A phenylalanine stands out from a helix of our target, a response regulatory domain-containing protein, on a face where hydrophobic side chains lie next to polar loops and a few charges. The binder is a nanobody. Everything said here about structures and binding comes from computational prediction, with nothing measured.

Target sequence: MRIVLAEDNDILRKSLSFFLESKGYNVDQFSDGKDALGAIKNNSYDLILTDINMPGISGMEITQYVRQTLNLDIPVIILTSSGVEQTELDSFDIGANEFIAKPVSPAVLLVRINKLLNVRA

Starting nanobody: QLQLVESGGGLVQPGGSLRLSCEASGFTVSGAYMYWYRQAPGKQRELVAFIIGEDLIGYADSVKGRFTISRDNAKNTVYLQMNSLRPEDTAIYYCVTLQFYRSGGIAYWGKGTPVTVSS

A model of the two together, with the target as the first chain:
Amino acid sequence: MRIVLAEDNDILRKSLSFFLESKGYNVDQFSDGKDALGAIKNNSYDLILTDINMPGISGMEITQYVRQTLNLDIPVIILTSSGVEQTELDSFDIGANEFIAKPVSPAVLLVRINKLLNVRA
Amino acid sequence: QLQLVESGGGLVQPGGSLRLSCEASGFTVSGAYMYWYRQAPGKQRELVAFIIGEDLIGYADSVKGRFTISRDNAKNTVYLQMNSLRPEDTAIYYCVTLQFYRSGGIAYWGKGTPVTVSS
Repeated sequence: MRIVLAEDNDILRKSLSFFLESKGYNVDQFSDGKDALGAIKNNSYDLILTDINMPGISGMEITQYVRQTLNLDIPVIILTSSGVEQTELDSFDIGANEFIAKPVSPAVLLVRINKLLNVRA
Repeated sequence: QLQLVESGGGLVQPGGSLRLSCEASGFTVSGAYMYWYRQAPGKQRELVAFIIGEDLIGYADSVKGRFTISRDNAKNTVYLQMNSLRPEDTAIYYCVTLQFYRSGGIAYWGKGTPVTVSS
């Protein structure tokens, strides 16, 4: 299982990647949305985990591109530092599968990933 | 106001041990994102260990099996127990917390505590 992790906060990105790798996932990390989108275009991934706010290309724009331009059904989880209801509704309208507010509980994140990947223990 | 105060650094022989403490104020370490970073002379800061929320602890490969992160919620303090120290562990050690606001995550750094491992 290969995951894109797009998160511009270096401390959070590295600790989340460490956690997911400890659970057996392969994680490709990106600090901006442009590099993340480039990787998605050139590789096969099983899940996209992206911050909603990043310099350049946002997580919303990545989701939109994946759904509308690439026509891919890859699961998308959006991370946000805000739980604003309108933001959640907008992300589901463009095709995101899950929305997780920061601070992220690692246990909650793992449950959401397993659900979307339909992974047996 | 949020503060992190490290202590416990010093000079130690190779193979020795030190226990670093990070006392927090202005927030509760229970459930927080807490990290130890270090910076050796002439090098970039690097992650040493972290404890996130209630149940995720991680270590850099270079310190696995020698260092243990823990916390004492009653004292609002995070610890780094460093055993089997090597000259390569010489660095300034920083306590770091990541706090989340509507504008994003902000890292707060302590002033650091120096550790020197030398014969």

Numbering runs sequentially along each chain and follows no antibody scheme. That phenylalanine is the target's F18, which shares a helical surface with I11, L12, S15 and F19. Nearby, the target's K102, P103 and V104 form a loop leading to P106, and another loop carries S81. The nanobody meets this face with all three binding loops, CDR1 to CDR3, and some framework. Each variant makes one substitution in the running best, which at first is the starting nanobody.

How would binding shift if the binder took on F100->M in CDR3?

Result: It would probably weaken, so F100 stays. Its ring rests against the target's L12, K102 and P103, whereas the methionine variant cannot be placed reliably on the target. Methionine is hydrophobic too, which suggests that shape also matters here.

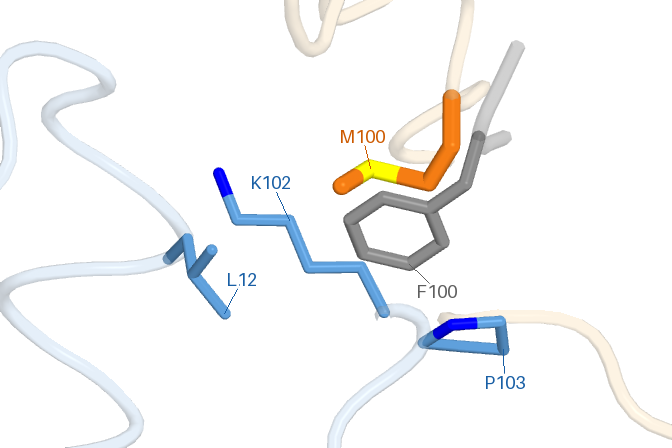
F100->M beside target L12, K102 and P103, with the old side chain in gray, the new one in orange and target residues in blue. Dashes in these pictures mark polar contacts in a single prediction; only those that persist from model to model count as bonds in the text.

Up, down or flat: how does Y101->E in CDR3 affect binding?

Result: Flat, by prediction, and the running best is unchanged. Y101 hydrogen-bonds to target S81 through its backbone, while glutamate only grazes that serine. Neither the ring nor that bond appears essential.

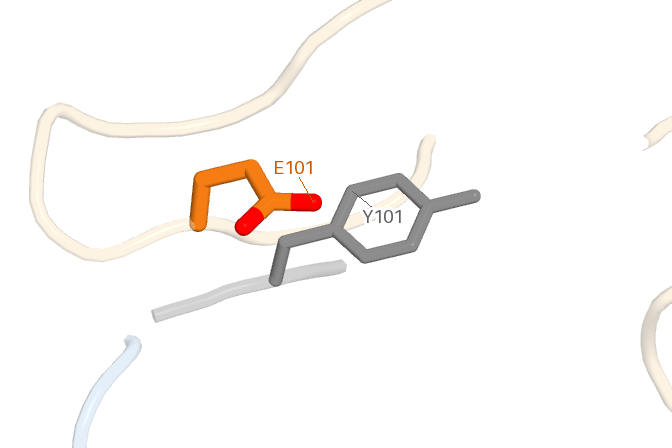
Y101->E, with no target residue near enough to be drawn.

How would you describe the impact of R102->S, the next position along?

Result: Negligible, most likely, so R102 remains. Serine keeps arginine's backbone hydrogen bond to target S81, although the binder's Y101 loses its own. A bond made by the main chain can survive a very different side chain.

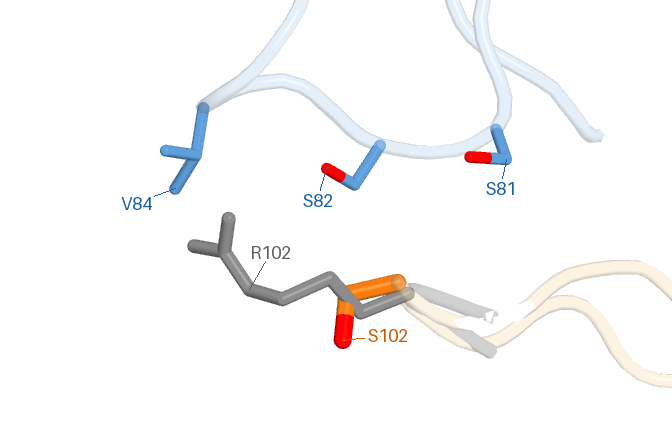
R102->S beside target S81, S82 and V84.

With L56->F in CDR2, does the binder become less sticky toward the target?

Result: No, it is predicted to become far stickier, and this variant is the new running best. Leucine lies against target F19 and P106. Phenylalanine keeps both and reaches F18 as well. The larger ring plausibly covers more of this hydrophobic patch, where it has aromatic partners.

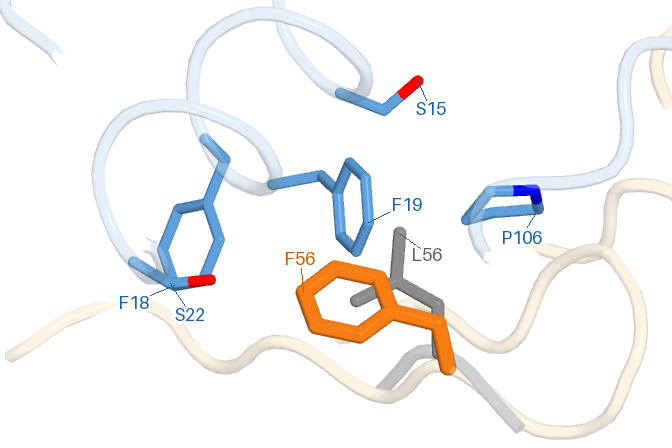
L56->F beside target S15, F18, F19, S22 and P106.

Suppose the running best acquires F100->V. Which way would binding move?

Result: Sharply downward, most likely, and the substitution is dropped. In place of phenylalanine's contacts with target L12, K102 and P103, we get no dependable model of the complex. Short, branched valine probably cannot span the surface that the ring covers.

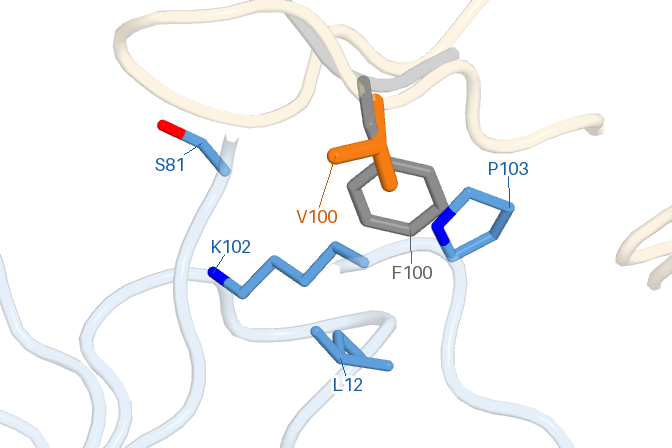
F100->V beside target L12, S81, K102 and P103.

What would happen to binding if the binder took on V96->W at the base of CDR3?

Result: It would likely weaken greatly, so V96 stays. Valine only brushes target I11, and with tryptophan no convincing bound arrangement emerges. A light contact need not mean spare room, and the bulky indole may crowd the interface or the binder's own side chains.

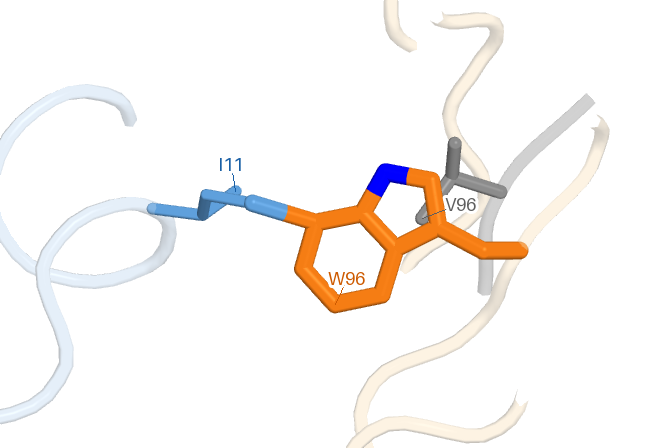
V96->W beside target I11.

Does Y33->N in CDR1 send binding up or down, or leave it flat?

Result: Far down, in the prediction, and tyrosine is retained. Y33 sits against target L12 and P103 and hydrogen-bonds to the backbone of V104. The asparagine variant has no trustworthy placement. Its amide can form hydrogen bonds, but presumably lacks the reach and surface of the ring.

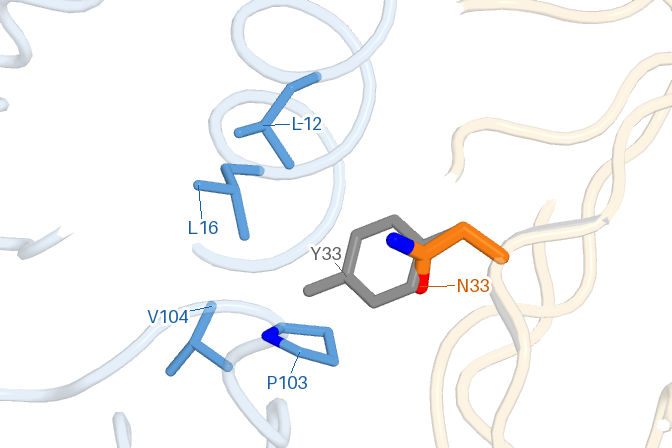
Y33->N, with the variant laid onto the earlier design's pose, beside target L12, L16, P103 and V104.

What impact would you expect from Y101->E now that the binder carries F56?

Result: Negligible, most likely, and it is not adopted. In this running best, tyrosine itself makes only glancing contact with target S81, as does glutamate. Similar outcomes in both backgrounds suggest that this side chain contributes little.

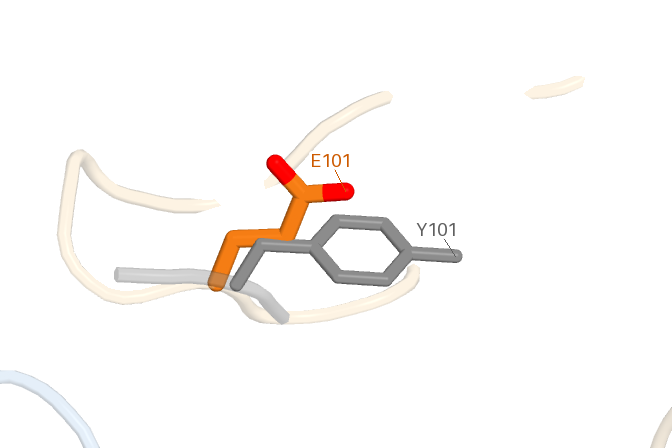
Y101->E, with no target residue within drawing range.

Does I52->N in CDR2 make the binder less sticky?

Result: Yes, far less sticky as modelled, so I52 stays. Isoleucine nestles against target P106, while asparagine merely skims V104 and P106. Proline's ring offers a nonpolar surface and no hydrogen-bond donor, which probably makes it a poor partner for an amide.

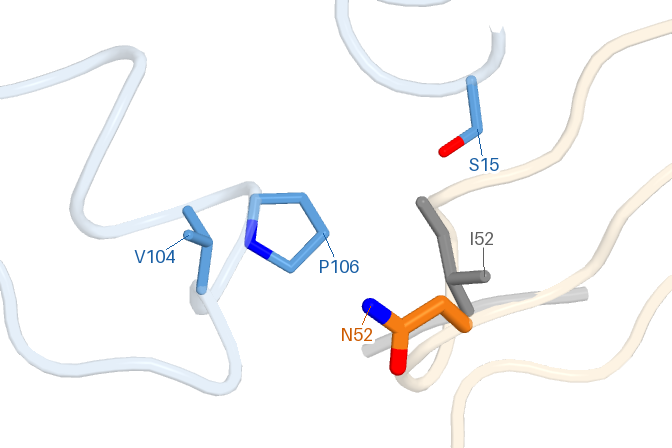
I52->N beside target S15, V104 and P106.

If the running best acquires Y33->F, in which direction does binding go?

Result: Downward, most likely, and Y33 is kept. Phenylalanine preserves the contacts with target L12 and P103 but cannot hydrogen-bond to the V104 backbone. Only the hydroxyl is removed, so that bond seems to matter. The larger predicted loss with asparagine suggests that the ring matters too.

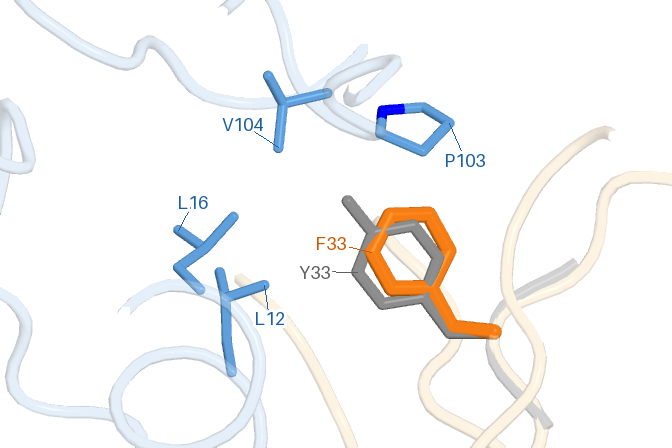
Y33->F beside target L12, L16, P103 and V104.

How would binding respond to Y35->T in CDR1?

Result: It would likely weaken a great deal, and the running best stands. Tyrosine lies along target I11 and S15 and hydrogen-bonds to S15, whereas threonine hardly reaches I11. The binder's V96 gains contact with target I11, and its L98 with target N9, apparently without compensating. Threonine has a hydroxyl, but probably on too short a stalk.

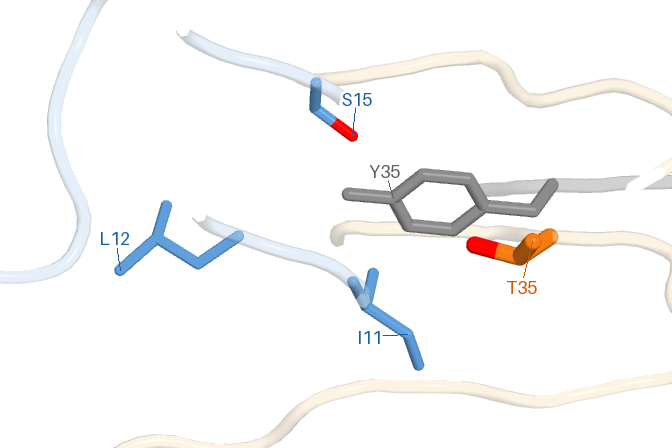
Y35->T beside target I11, L12 and S15.

Up, down or flat: what does G53->L in CDR2 do to binding?

Result: Flat, as computed, so glycine remains. Glycine has only a faint contact with target P106, and leucine settles against target S105. Laying a hydrophobic side chain on a small polar residue may simply earn little.

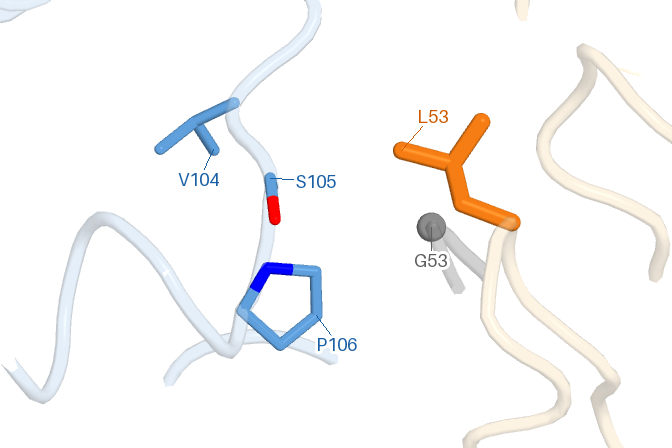
G53->L beside target V104, S105 and P106.

How would you rate the impact of L98->Q in CDR3?

Result: Strongly negative, most likely, and L98 stays. Leucine meets target I11 and L12, while the glutamine variant yields no reliable complex. The side chains are similar in size, so the likely trouble is a polar amide facing hydrocarbon.

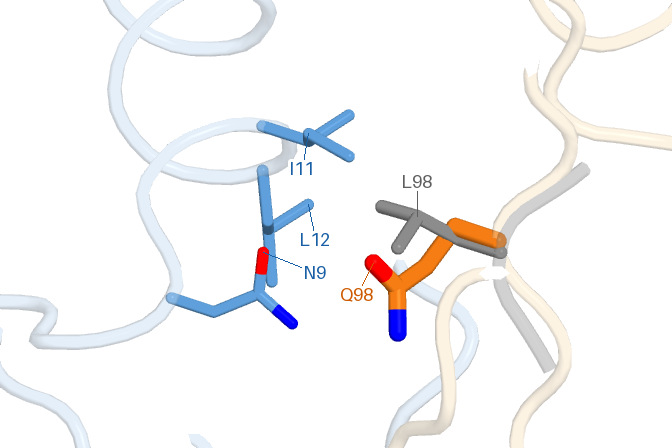
L98->Q beside target N9, I11 and L12.

With Y35->Q, does the binder lose stickiness?

Result: Yes, it is predicted to lose a great deal, and the variant is set aside. Tyrosine's contacts with target I11 and S15 give way to an uncertain placement of the binder. Glutamine is longer than threonine and can hydrogen-bond, yet it seems no replacement for a rigid ring against this helix.

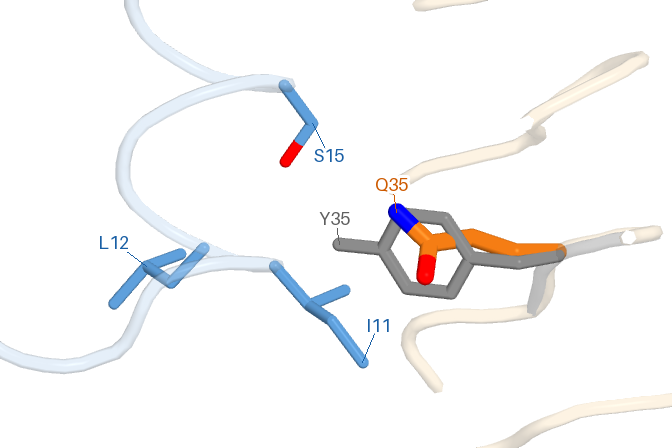
Y35->Q, with the variant laid onto the earlier design's pose, beside target I11, L12 and S15.

Imagine the running best with Y35->K. Where would binding move?

Result: Steeply downward, most likely, so Y35 remains. No credible bound structure is available to compare with tyrosine's hold on target I11 and S15. Burying a charge could be costly, but the missing aromatic ring is what all three replacements share.

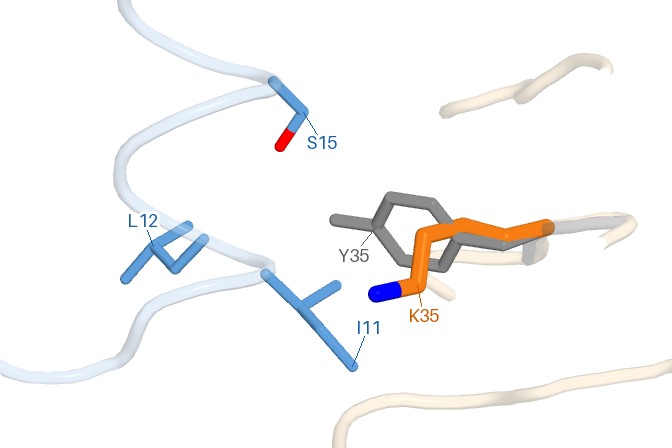
Y35->K, with the variant laid onto the earlier design's pose, beside target I11, L12 and S15.

How would binding shift with F50->L in CDR2?

Result: It would probably strengthen, and L50 joins F56 in the running best. Phenylalanine presses on target S15 and F18, whereas leucine scarcely meets S15. Elsewhere, binder F56 gains contact with target S22, binder Y33 loses target P103, and binder L98 loses target I11. A smaller side chain may let F56 settle differently, but the contacts do not clearly explain the gain.

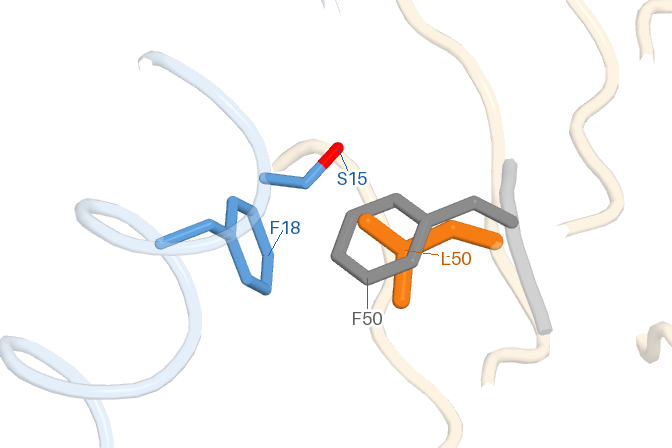
F50->L beside target S15 and F18.

Is binding up, down or flat with R102->G?

Result: Flat, by prediction, and arginine stays. By now R102 hydrogen-bonds through its backbone to target S81, bonds to the backbone of G83, leans on V84 and forms a salt bridge with E88. Glycine keeps only a light touch on S81, while binder L98 regains target I11 and the backbone of binder G104 bonds to target N9. Those gains may offset the losses, or arginine's polar contacts may be worth little in competition with water.

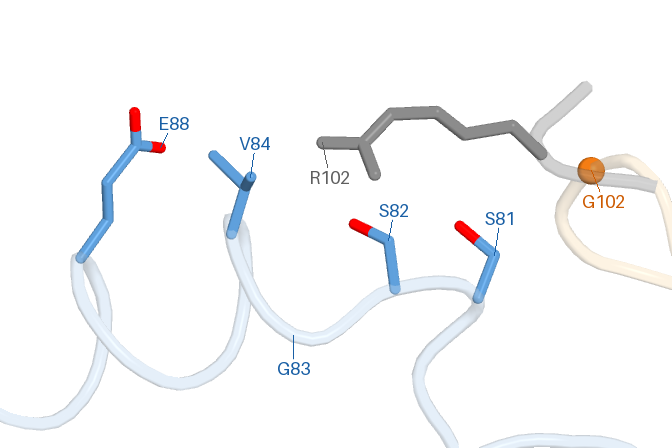
R102->G beside target S81, S82, G83, V84 and E88.

How would you describe the effect of G58->L in CDR2?

Result: Negative, most likely, so G58 is kept. Leucine makes firm contact with target F18, which glycine barely reaches, and binder Y33 regains target P103. However, binder F56 loses target F18 and S22, and binder R102 loses its backbone bond to target S81. The added bulk seems to compete with F56 for the same surface.

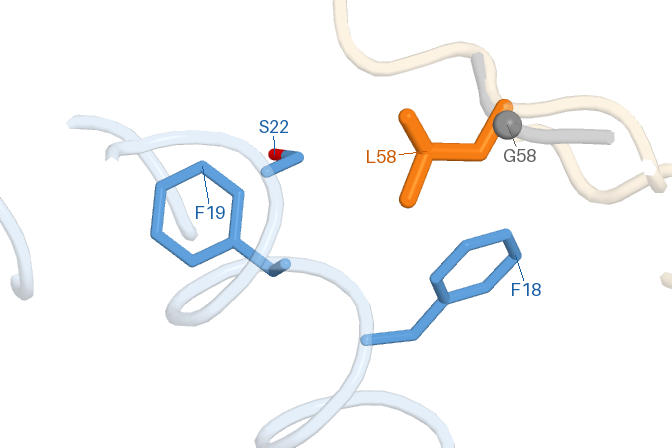
G58->L beside target F18, F19 and S22.

With G105->D in CDR3, does the binder become less sticky?

Result: No, it is predicted to become stickier, and D105 enters the running best. Glycine's backbone hydrogen-bonds to target N9. Aspartate instead lies against target K102 and forms a salt bridge with it, while also coming close to the target's negatively charged E7 and D51. Attraction to the lysine apparently outweighs that repulsion.

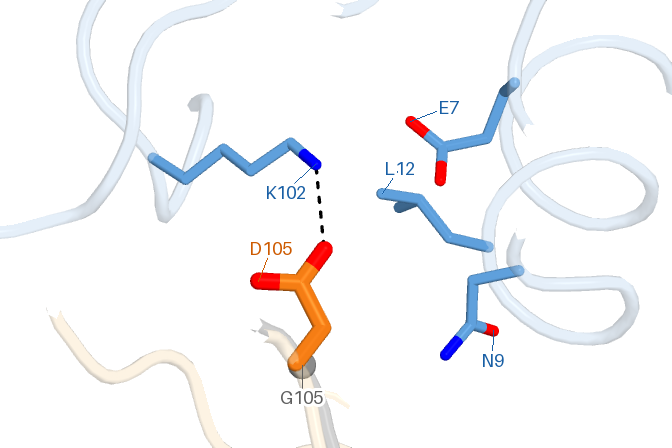
G105->D beside target E7, N9, L12 and K102.

The best design of the series carries L56->F, F50->L and G105->D. It is predicted to bind far better than the start, and its interface is modelled with confidence.

Final nanobody: QLQLVESGGGLVQPGGSLRLSCEASGFTVSGAYMYWYRQAPGKQRELVALIIGEDFIGYADSVKGRFTISRDNAKNTVYLQMNSLRPEDTAIYYCVTLQFYRSGDIAYWGKGTPVTVSS

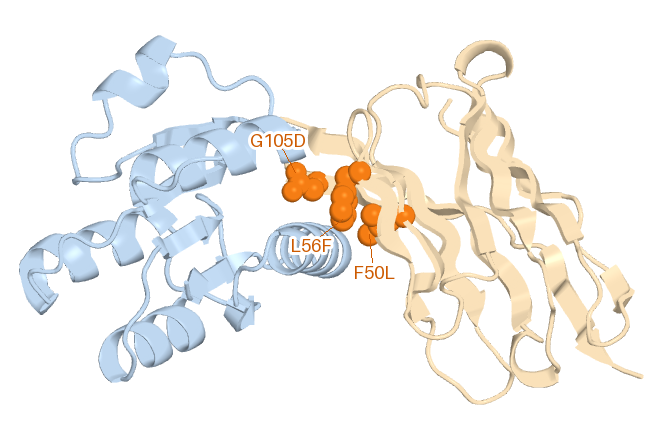
The whole final complex, with the target in pale blue, the binder in pale orange and the side chains that differ from the start as orange spheres.

So what does this target want from a binder? The predictions favor a hydrophobic, largely aromatic center. That means phenylalanine at binder position 56 against target F18, F19, S22 and P106, and another at 100 against target L12, K102 and P103. They favor tyrosines at 33 and 35, pairing ring contact with hydrogen bonds to the target's V104 backbone and S15 respectively. Aliphatic side chains suit position 52, on target P106, and position 98, on target L12.

Around that center, the predictions prefer leucine to phenylalanine at 50, and aspartate to glycine at 105, within reach of target K102. Binder positions 53, 101 and 102 tolerate the substitutions tried. The predictions argue against trading the central rings for shorter or more flexible side chains, against polar amides at 52 and 98, and against added bulk at 58 and 96.